A glutamate on a helix, next to a largely nonpolar patch and an exposed strand, marks this site on thiol reductase thioredoxin from a Deltaproteobacteria bacterium. The binder is a nanobody. All structures and binding effects here are computed, and none has been checked by experiment.

Target: MGIFDWFKAADGVRPAAIRTLPQWQEQVKKAENPVILEVWSDNCPPCRRMVPVLDKVASRYAGRVTVVTVGTDADLALLRMLQVRSTPTVVIYDRGEELGRMVGFRPEGWFHQMIEAEFPSATA

Starting nanobody: QVQLQESGGGLVQAGGSLRLSCAASGSVDSGNLMGWYRQAPGKQREFVAISGSRSARYAGSVKGRFTISRDNAKNTVYLQMNSLEPEDTAVYYCNVWGIDGRYWGQGTQVTVSA

Predicted structure:
Amino acid sequence: MGIFDWFKAADGVRPAAIRTLPQWQEQVKKAENPVILEVWSDNCPPCRRMVPVLDKVASRYAGRVTVVTVGTDADLALLRMLQVRSTPTVVIYDRGEELGRMVGFRPEGWFHQMIEAEFPSATA
Amino acid sequence: QVQLQESGGGLVQAGGSLRLSCAASGSVDSGNLMGWYRQAPGKQREFVAISGSRSARYAGSVKGRFTISRDNAKNTVYLQMNSLEPEDTAVYYCNVWGIDGRYWGQGTQVTVSA
């Protein structure tokens, strides 16, 4: 098996779908790393465009930044807590505290620049 | 497009305080991340603080001494700097994350004398 084969055997880290308030508490509120949370809905072309973007971001920053997603079919307790009014909405958390949020599609480069500038590795 | 203008820099004795201001014009809203970086002579530009719509994040070296705040009606971000020390001497740059990238101000000099 060549080098190409061992790359194929490992799927990249992908965004974790969360549906419940306890999952948010465990995966977002308690996180020591920054978390990028996307709220998405069906019948949302810009949400579909975000899928490959967030897949790449999650894979690139595995172990440093966590990417999670919340569909509008998630539990009502979680959706009420997030208070998102439109999709896609990206919510940025730093060590469990919401730093800010942005509405609408963002390209992959935007995430790379923001993460590397605002959440650099301590030993980079 | 966004234009940023810093003000409030100057010379202060160690232990003193300064308040920096950064006025933004153009397409900025309360959800956009706005912040401060600084660059001392011979050093790389380093993170100081960032404010979003709901909370703020600080570099460890300034936590407890510096406070970032916003006046969204004026599209202005502030940096209150207390207990200043000579090592805080730097050019302080405001920045904002817009839809198409990050924008920078021209910088304001802060000099802290012993």

Numbering runs sequentially along each chain, without an antibody scheme. The glutamate is target E118, and it meets binder Y37, I50, R57, W97 and R102. The nanobody's CDR2 loop lies along target E98 and L99, CDR1 also reaches L99, and CDR3 covers the helix. Each mutant is compared with the reference, the best design so far, beginning with the starting nanobody.

## Mutant 1: G52A+I99G

What does G52A+I99G do, enlarging a CDR2 residue and shrinking one in CDR3?

Result: Predicted affinity decreases. In the reference, binder G52 grazes target L99 and G100, and binder I99 rests against target R106. The mutant cannot be placed reliably, so neither mutation can be singled out.

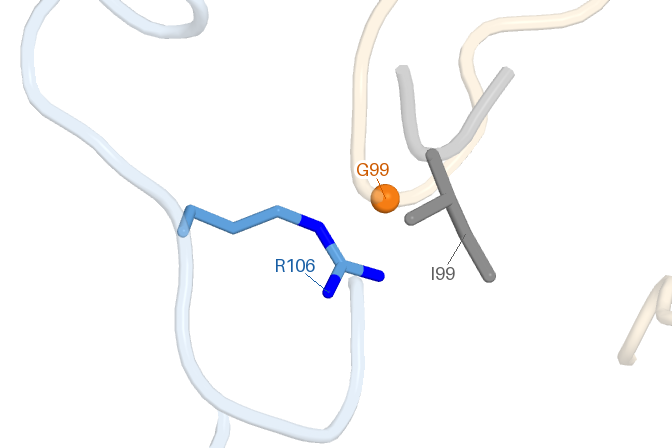
Binder I99G near target R106, with the old side chain gray, the new one orange and target residues blue. Dashes in these pictures mark polar contacts in a single prediction; the description keeps to bonds found in a majority of the models.

## Mutant 2: A56V

Does A56V, a branched side chain in CDR2, make a difference?

Result: Predicted affinity is about the same, and the reference stays. Alanine only brushes target L99 and valine finds no stable partner, suggesting a peripheral position.

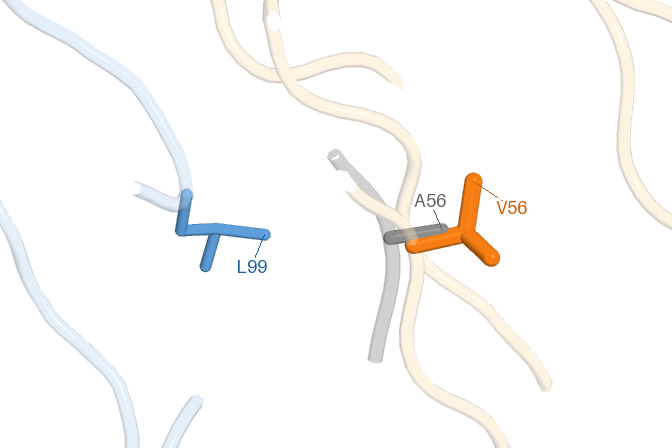
Binder A56V beside target L99.

## Mutant 3: R54Y+R57W

How does CDR2 respond when R54Y+R57W trades arginines for aromatics?

Result: Predicted affinity decreases sharply. Binder R54 has a salt bridge to target E98, while binder R57 pairs with target D94, lies against F119 and hydrogen-bonds to the E118 backbone. The mutant has no dependable pose. Losing both positive charges opposite an acidic surface is a plausible cause.

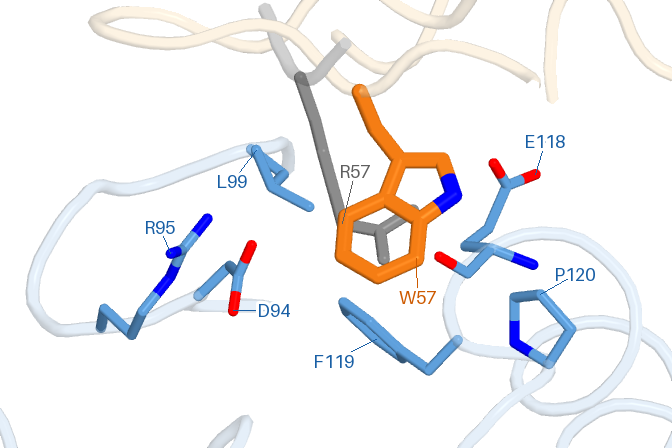
Binder R57W among target D94, R95, E118 and F119.

## Mutant 4: S55N+I99E

What follows from S55N+I99E, an amide in CDR2 and an acid in CDR3?

Result: Predicted affinity increases, making this the reference. Binder position 55 exchanges a hydrogen bond to the target E98 backbone for packing against L99. Binder E99 lies against target R106, as isoleucine did. Opposite charges may help there, but no salt bridge appears, and the mutations are not separated.

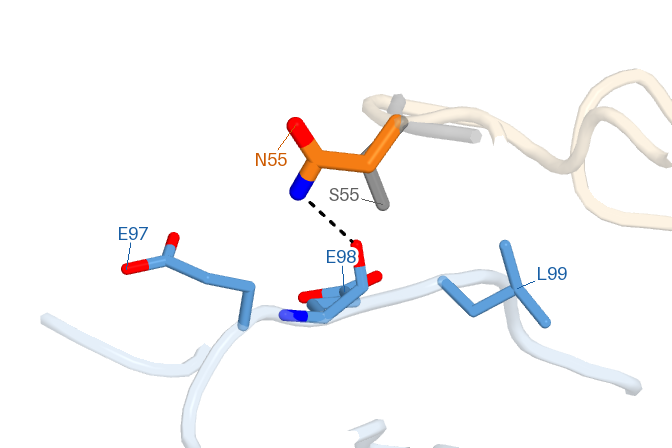
Binder S55N beside target E97, E98 and L99.

## Mutant 5: L33A+I50T

What happens when L33A+I50T shortens side chains in CDR1 and CDR2?

Result: There is a large decrease in predicted affinity. Binder L33 sits against target L99 and M114, and binder I50 against target E118. The smaller pair probably leaves this patch underfilled, though the mutant's placement is uncertain.

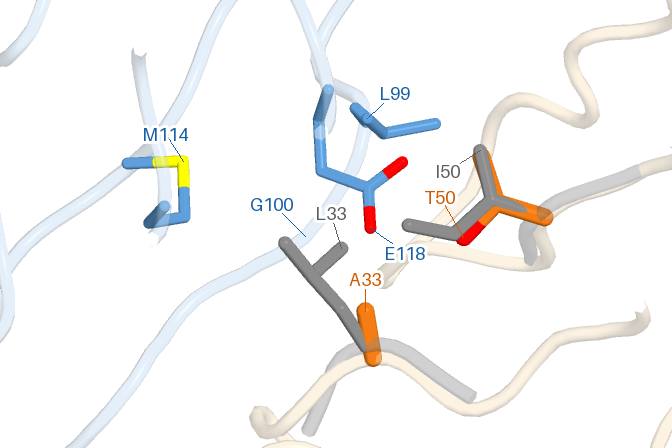
Binder L33A+I50T laid onto the reference pose, with target L99, G100, M114 and E118.

## Mutant 6: R54K+D100P

How does R54K+D100P fare, with lysine in CDR2 and proline in CDR3?

Result: Predicted affinity holds roughly steady, so neither mutation is kept. Binder R54 has a salt bridge to target E98 and a hydrogen bond to Q83, but sits near the positive target R101. Lysine keeps no lasting contact, while proline skims target W110, where aspartate had no regular partner. The arginine's attraction and repulsion may partly cancel.

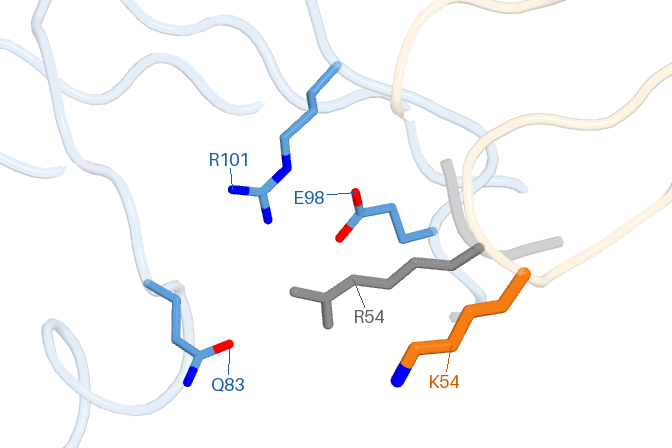
Binder R54K with target Q83, E98 and R101.

## Mutant 7: W97S

What is the effect of W97S, a small polar residue in CDR3?

Result: Predicted affinity decreases greatly. The tryptophan spreads across target W110, Q113, M114, A117 and E118, and hydrogen-bonds to E118. No convincing pose emerges with serine, which is presumably too small to cover this helix face.

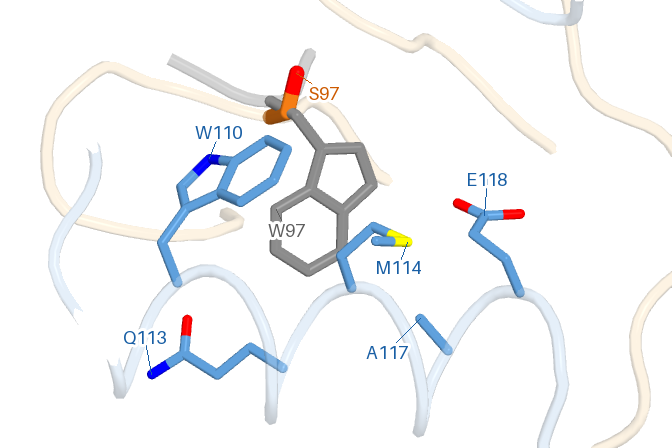
Binder W97S facing target W110, Q113, M114, A117 and E118.

## Mutant 8: S53D+R54Y

Where does S53D+R54Y, at neighboring CDR2 positions, take the design?

Result: Predicted affinity decreases. Binder position 53 loses its backbone hydrogen bond with target L99. Tyrosine still leans on target E98, but lacks arginine's salt bridge and its bond to target Q83. A more negative loop may be a poor match for this acidic strand.

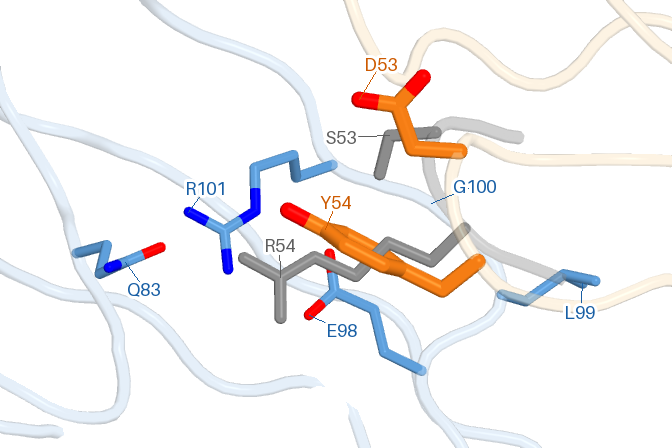
Binder S53D+R54Y near target Q83, E98, L99 and R101.

## Mutant 9: S53E+G98V

What about S53E+G98V, with glutamate in CDR2 and valine in CDR3?

Result: The pair decreases predicted affinity steeply. Binder V98 keeps glycine's backbone hydrogen bond to target W110. However, binder positions 52 and 53 lose their backbone bonds with target L99, binder L33 leaves target M114, and binder R54 stops packing against target E98. Either mutation could drive this loosening.

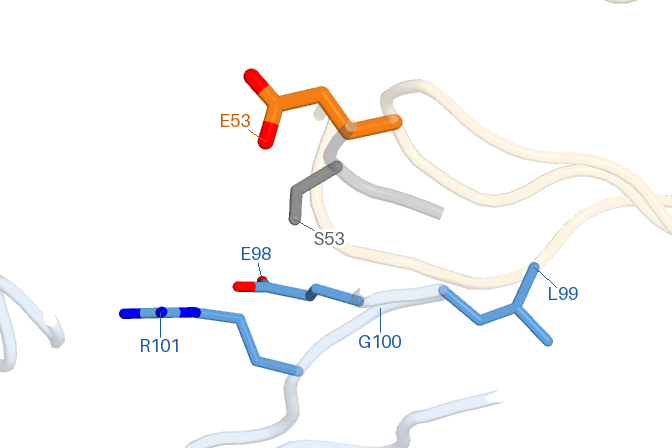
Binder S53E beside target E98, L99, G100 and R101.

## Mutant 10: W97L+D100Q

How does W97L+D100Q, placing leucine and glutamine in CDR3, compare?

Result: Predicted affinity decreases. Leucine still meets target W110 and M114, but gives up Q113, A117 and E118, including the hydrogen bond. Binder position 100 stays unengaged, and backbone bonds to the target strand are lost elsewhere. Taken with W97S, this suggests that a nonpolar side chain replaces only part of tryptophan's role.

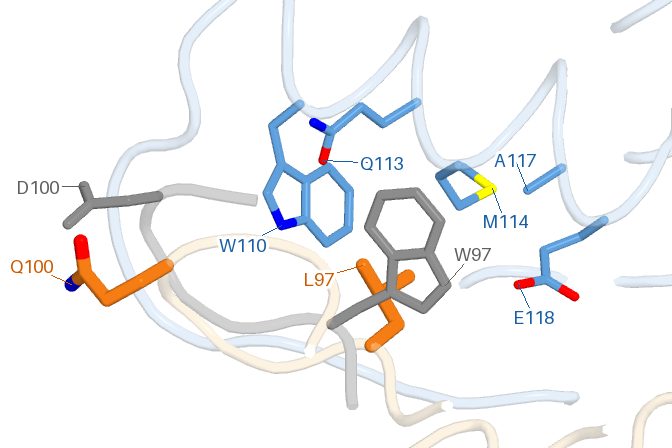
Binder W97L+D100Q with target W110, M114 and E118.

## Mutant 11: L33W

What does L33W bring to CDR1?

Result: It decreases predicted affinity. Tryptophan keeps leucine's partners, target L99 and M114, adds I92, G100 and M102, and hydrogen-bonds to E118. Meanwhile binder I50 loses target E118, binder R57 loses target F119, and binder G52 loses its backbone bond with target L99. The ring seems to gain contacts at its neighbors' expense.

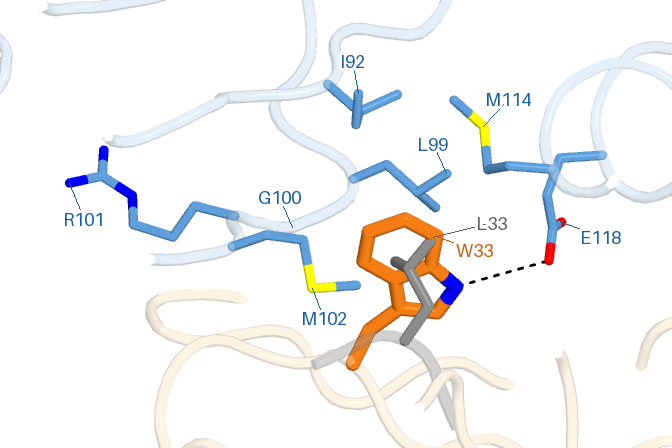
Binder L33W among target I92, L99, M102, M114 and E118.

## Mutant 12: G101F

What changes when G101F adds a ring to CDR3?

Result: Predicted affinity decreases markedly. The glycine lies just within reach of target W110, and the mutant has no trustworthy placement. Phenylalanine may lack room or disfavor the loop's shape.

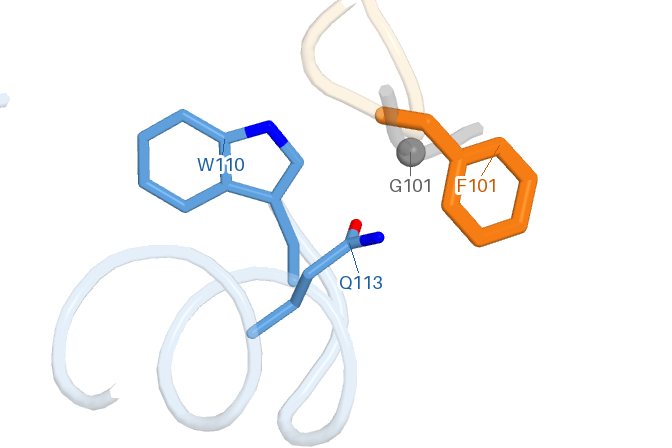
Binder G101F near target W110 and Q113.

## Mutant 13: E99G

Does removing a CDR3 side chain with E99G matter?

Result: Predicted affinity is essentially unchanged, and the reference keeps E99. Packing against target R106 gives way to light contact with R106, P107 and W110, and a backbone bond with target L99 passes from binder G52 to R54. The glutamate appears dispensable in this setting.

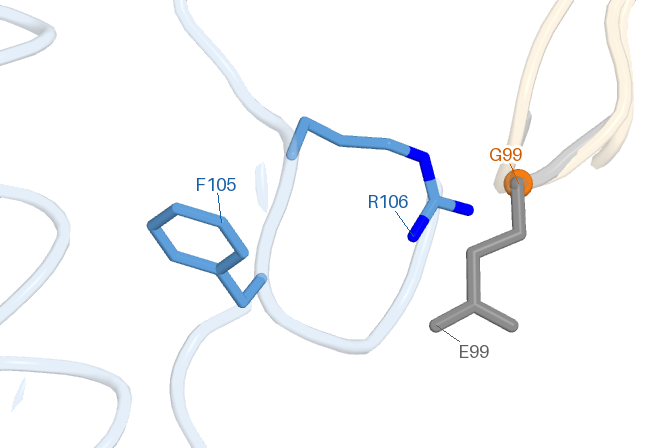
Binder E99G beside target F105 and R106.

## Mutant 14: L33M+G52L

How do CDR1 and CDR2 take to L33M+G52L?

Result: Predicted affinity decreases. Methionine retains target L99 and M114 and adds G100. Binder L52 packs against target L99 in place of glycine's backbone bond, while binder S53 loses its own bond to L99 and binder R54 its salt bridge to target E98. The losses cluster in CDR2, hinting at G52L.

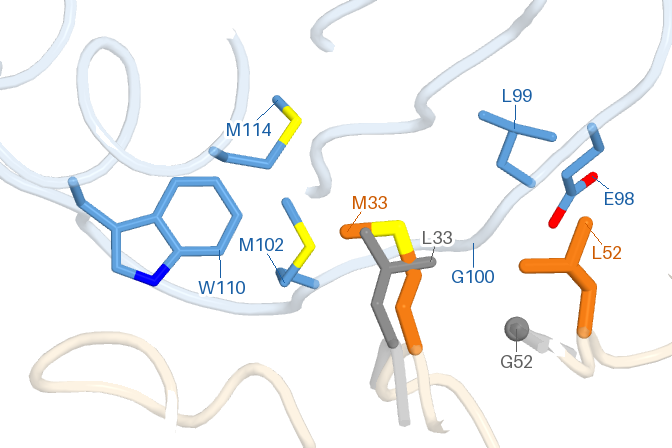
Binder L33M+G52L with target E98, L99, G100 and M114.

## Mutant 15: G52L

What does G52L do alone?

Result: Again, predicted affinity decreases. The pose shifts, leucine has no persistent contact, and binder positions 52 and 53 lose their backbone bonds with target L99. Binder R54 gains a salt bridge to target E97, but binder Y37 and I50 lose contacts with the helix. Glycine probably lets CDR2 approach the strand closely.

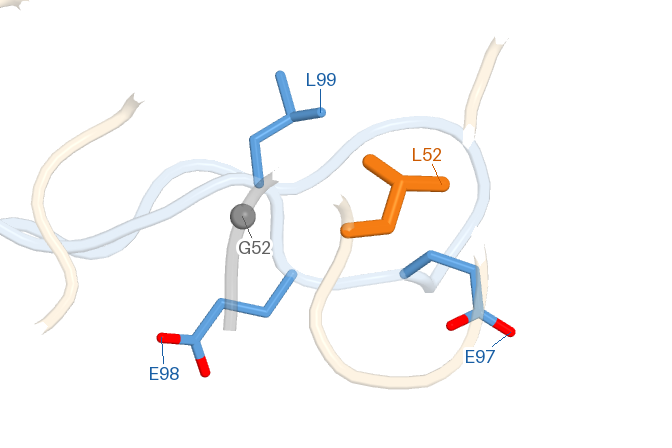
Binder G52L, with the old binder laid onto the new pose, beside target E97, E98 and L99.

## Mutant 16: D29E+N55A

What comes of D29E+N55A, lengthening a CDR1 acid and trimming a CDR2 residue?

Result: Predicted affinity increases, and both mutations enter the reference. Binder E29 just reaches target V103, where aspartate had no stable contact. Binder A55 trades asparagine's packing against target L99 for contact with E97 and a backbone-to-backbone hydrogen bond with E98. That pairing could explain the gain, though neither mutation is tested alone.

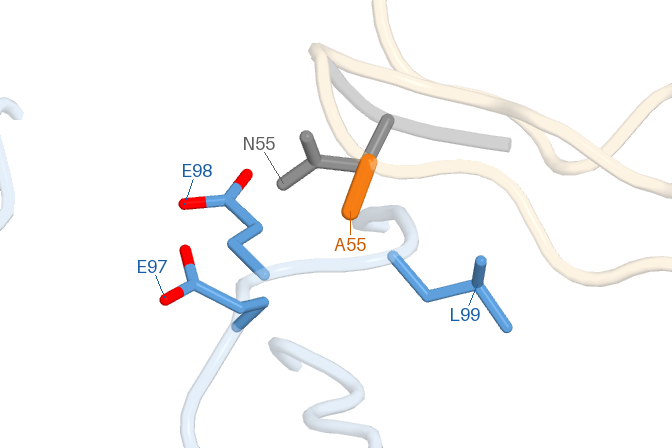
Binder N55A along target E97, E98 and L99.

## Mutant 17: A55S+E99G

How does A55S+E99G, serine in CDR2 with glycine in CDR3, turn out?

Result: Predicted affinity decreases by a wide margin. Serine hydrogen-bonds to the target E98 backbone, but alanine's backbone pairing and its contact with target E97 disappear. Binder G99 only skims target R106 and W110. The earlier neutrality of E99G points toward A55S, although that comparison used a different reference.

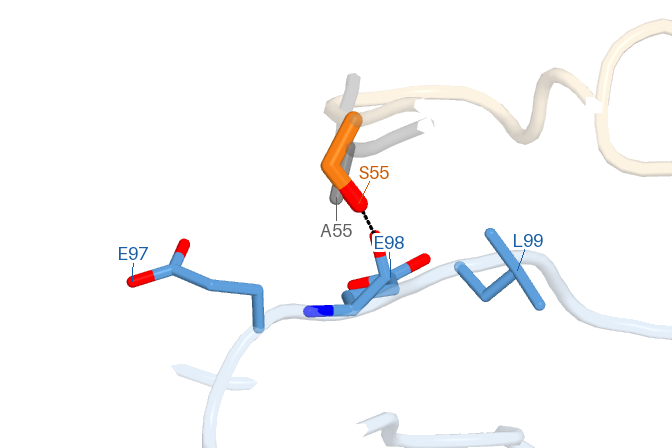
Binder A55S along target E97, E98 and L99.

## Mutant 18: S51I

What if S51I puts a nonpolar side chain in CDR2?

Result: Predicted affinity decreases. Serine makes only glancing contact with target L99, and isoleucine has no consistent partner. The contacts do not explain the loss.

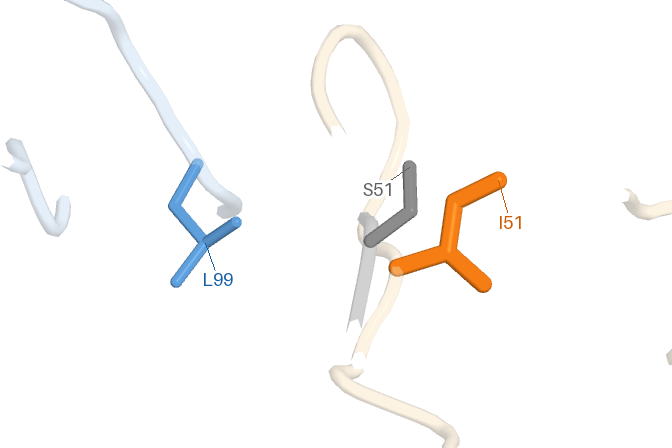
Binder S51I near target L99.

## Mutant 19: S53G

What happens when S53G removes a CDR2 side chain?

Result: Predicted affinity increases greatly, and this becomes the reference. Serine has a hydrogen bond to target E98 and a backbone bond with L99, whereas glycine merely brushes L99. These contacts do not account for the gain. Glycine may allow a loop shape that is less accessible to serine, aspartate or glutamate.

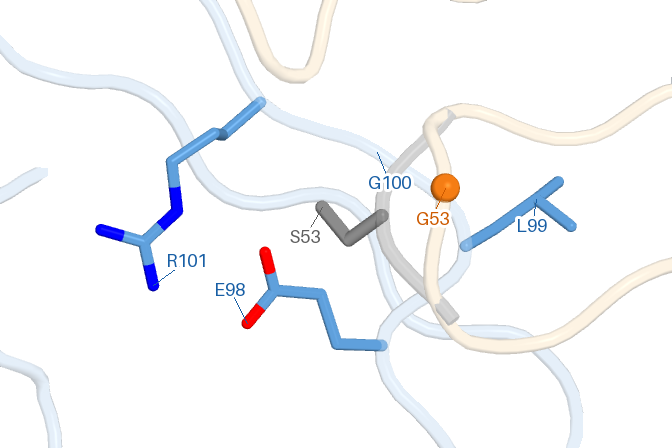
Binder S53G beside target E98, L99, G100 and R101.

## What the target wants

The best design carries D29E+S53G+S55A+I99E, with a confidently modeled interface and a large increase in predicted affinity over the start.

Final nanobody: QVQLQESGGGLVQAGGSLRLSCAASGSVESGNLMGWYRQAPGKQREFVAISGGRAARYAGSVKGRFTISRDNAKNTVYLQMNSLEPEDTAVYYCNVWGEDGRYWGQGTQVTVSA

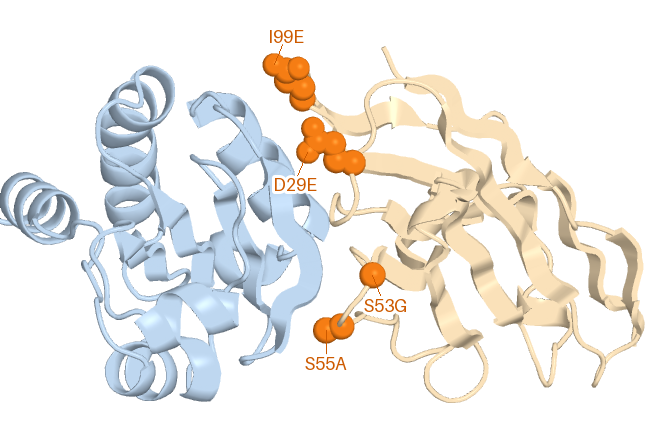
The whole final complex, with the target pale blue, the binder pale orange and side chains that differ from the start as orange spheres.

On the target helix, the predictions favor tryptophan at binder position 97, covering the face from target W110 to E118. Binder Y37 and R102 add a hydrogen bond and a salt bridge to E118, though neither is varied. Between helix and strand, medium-sized nonpolar residues, binder L33 and I50, suit target L99 and its surroundings.

Along the target strand, the predictions favor backbone pairing: binder G31 and N32 with target R101, binder G52 with target L99, and binder A55 with target E98. CDR2 does best with glycine at 52 and 53 and alanine at 55. Binder R54 and R57 meet target E98 and D94, and lysine appears tolerated at 54.

The predictions disfavor extra bulk at binder positions 33, 51, 52 and 101, and smaller residues at 97 or at 33 and 50 together. Acids at 53 and aromatics replacing the CDR2 arginines also fare poorly, although they are seen only in double mutants.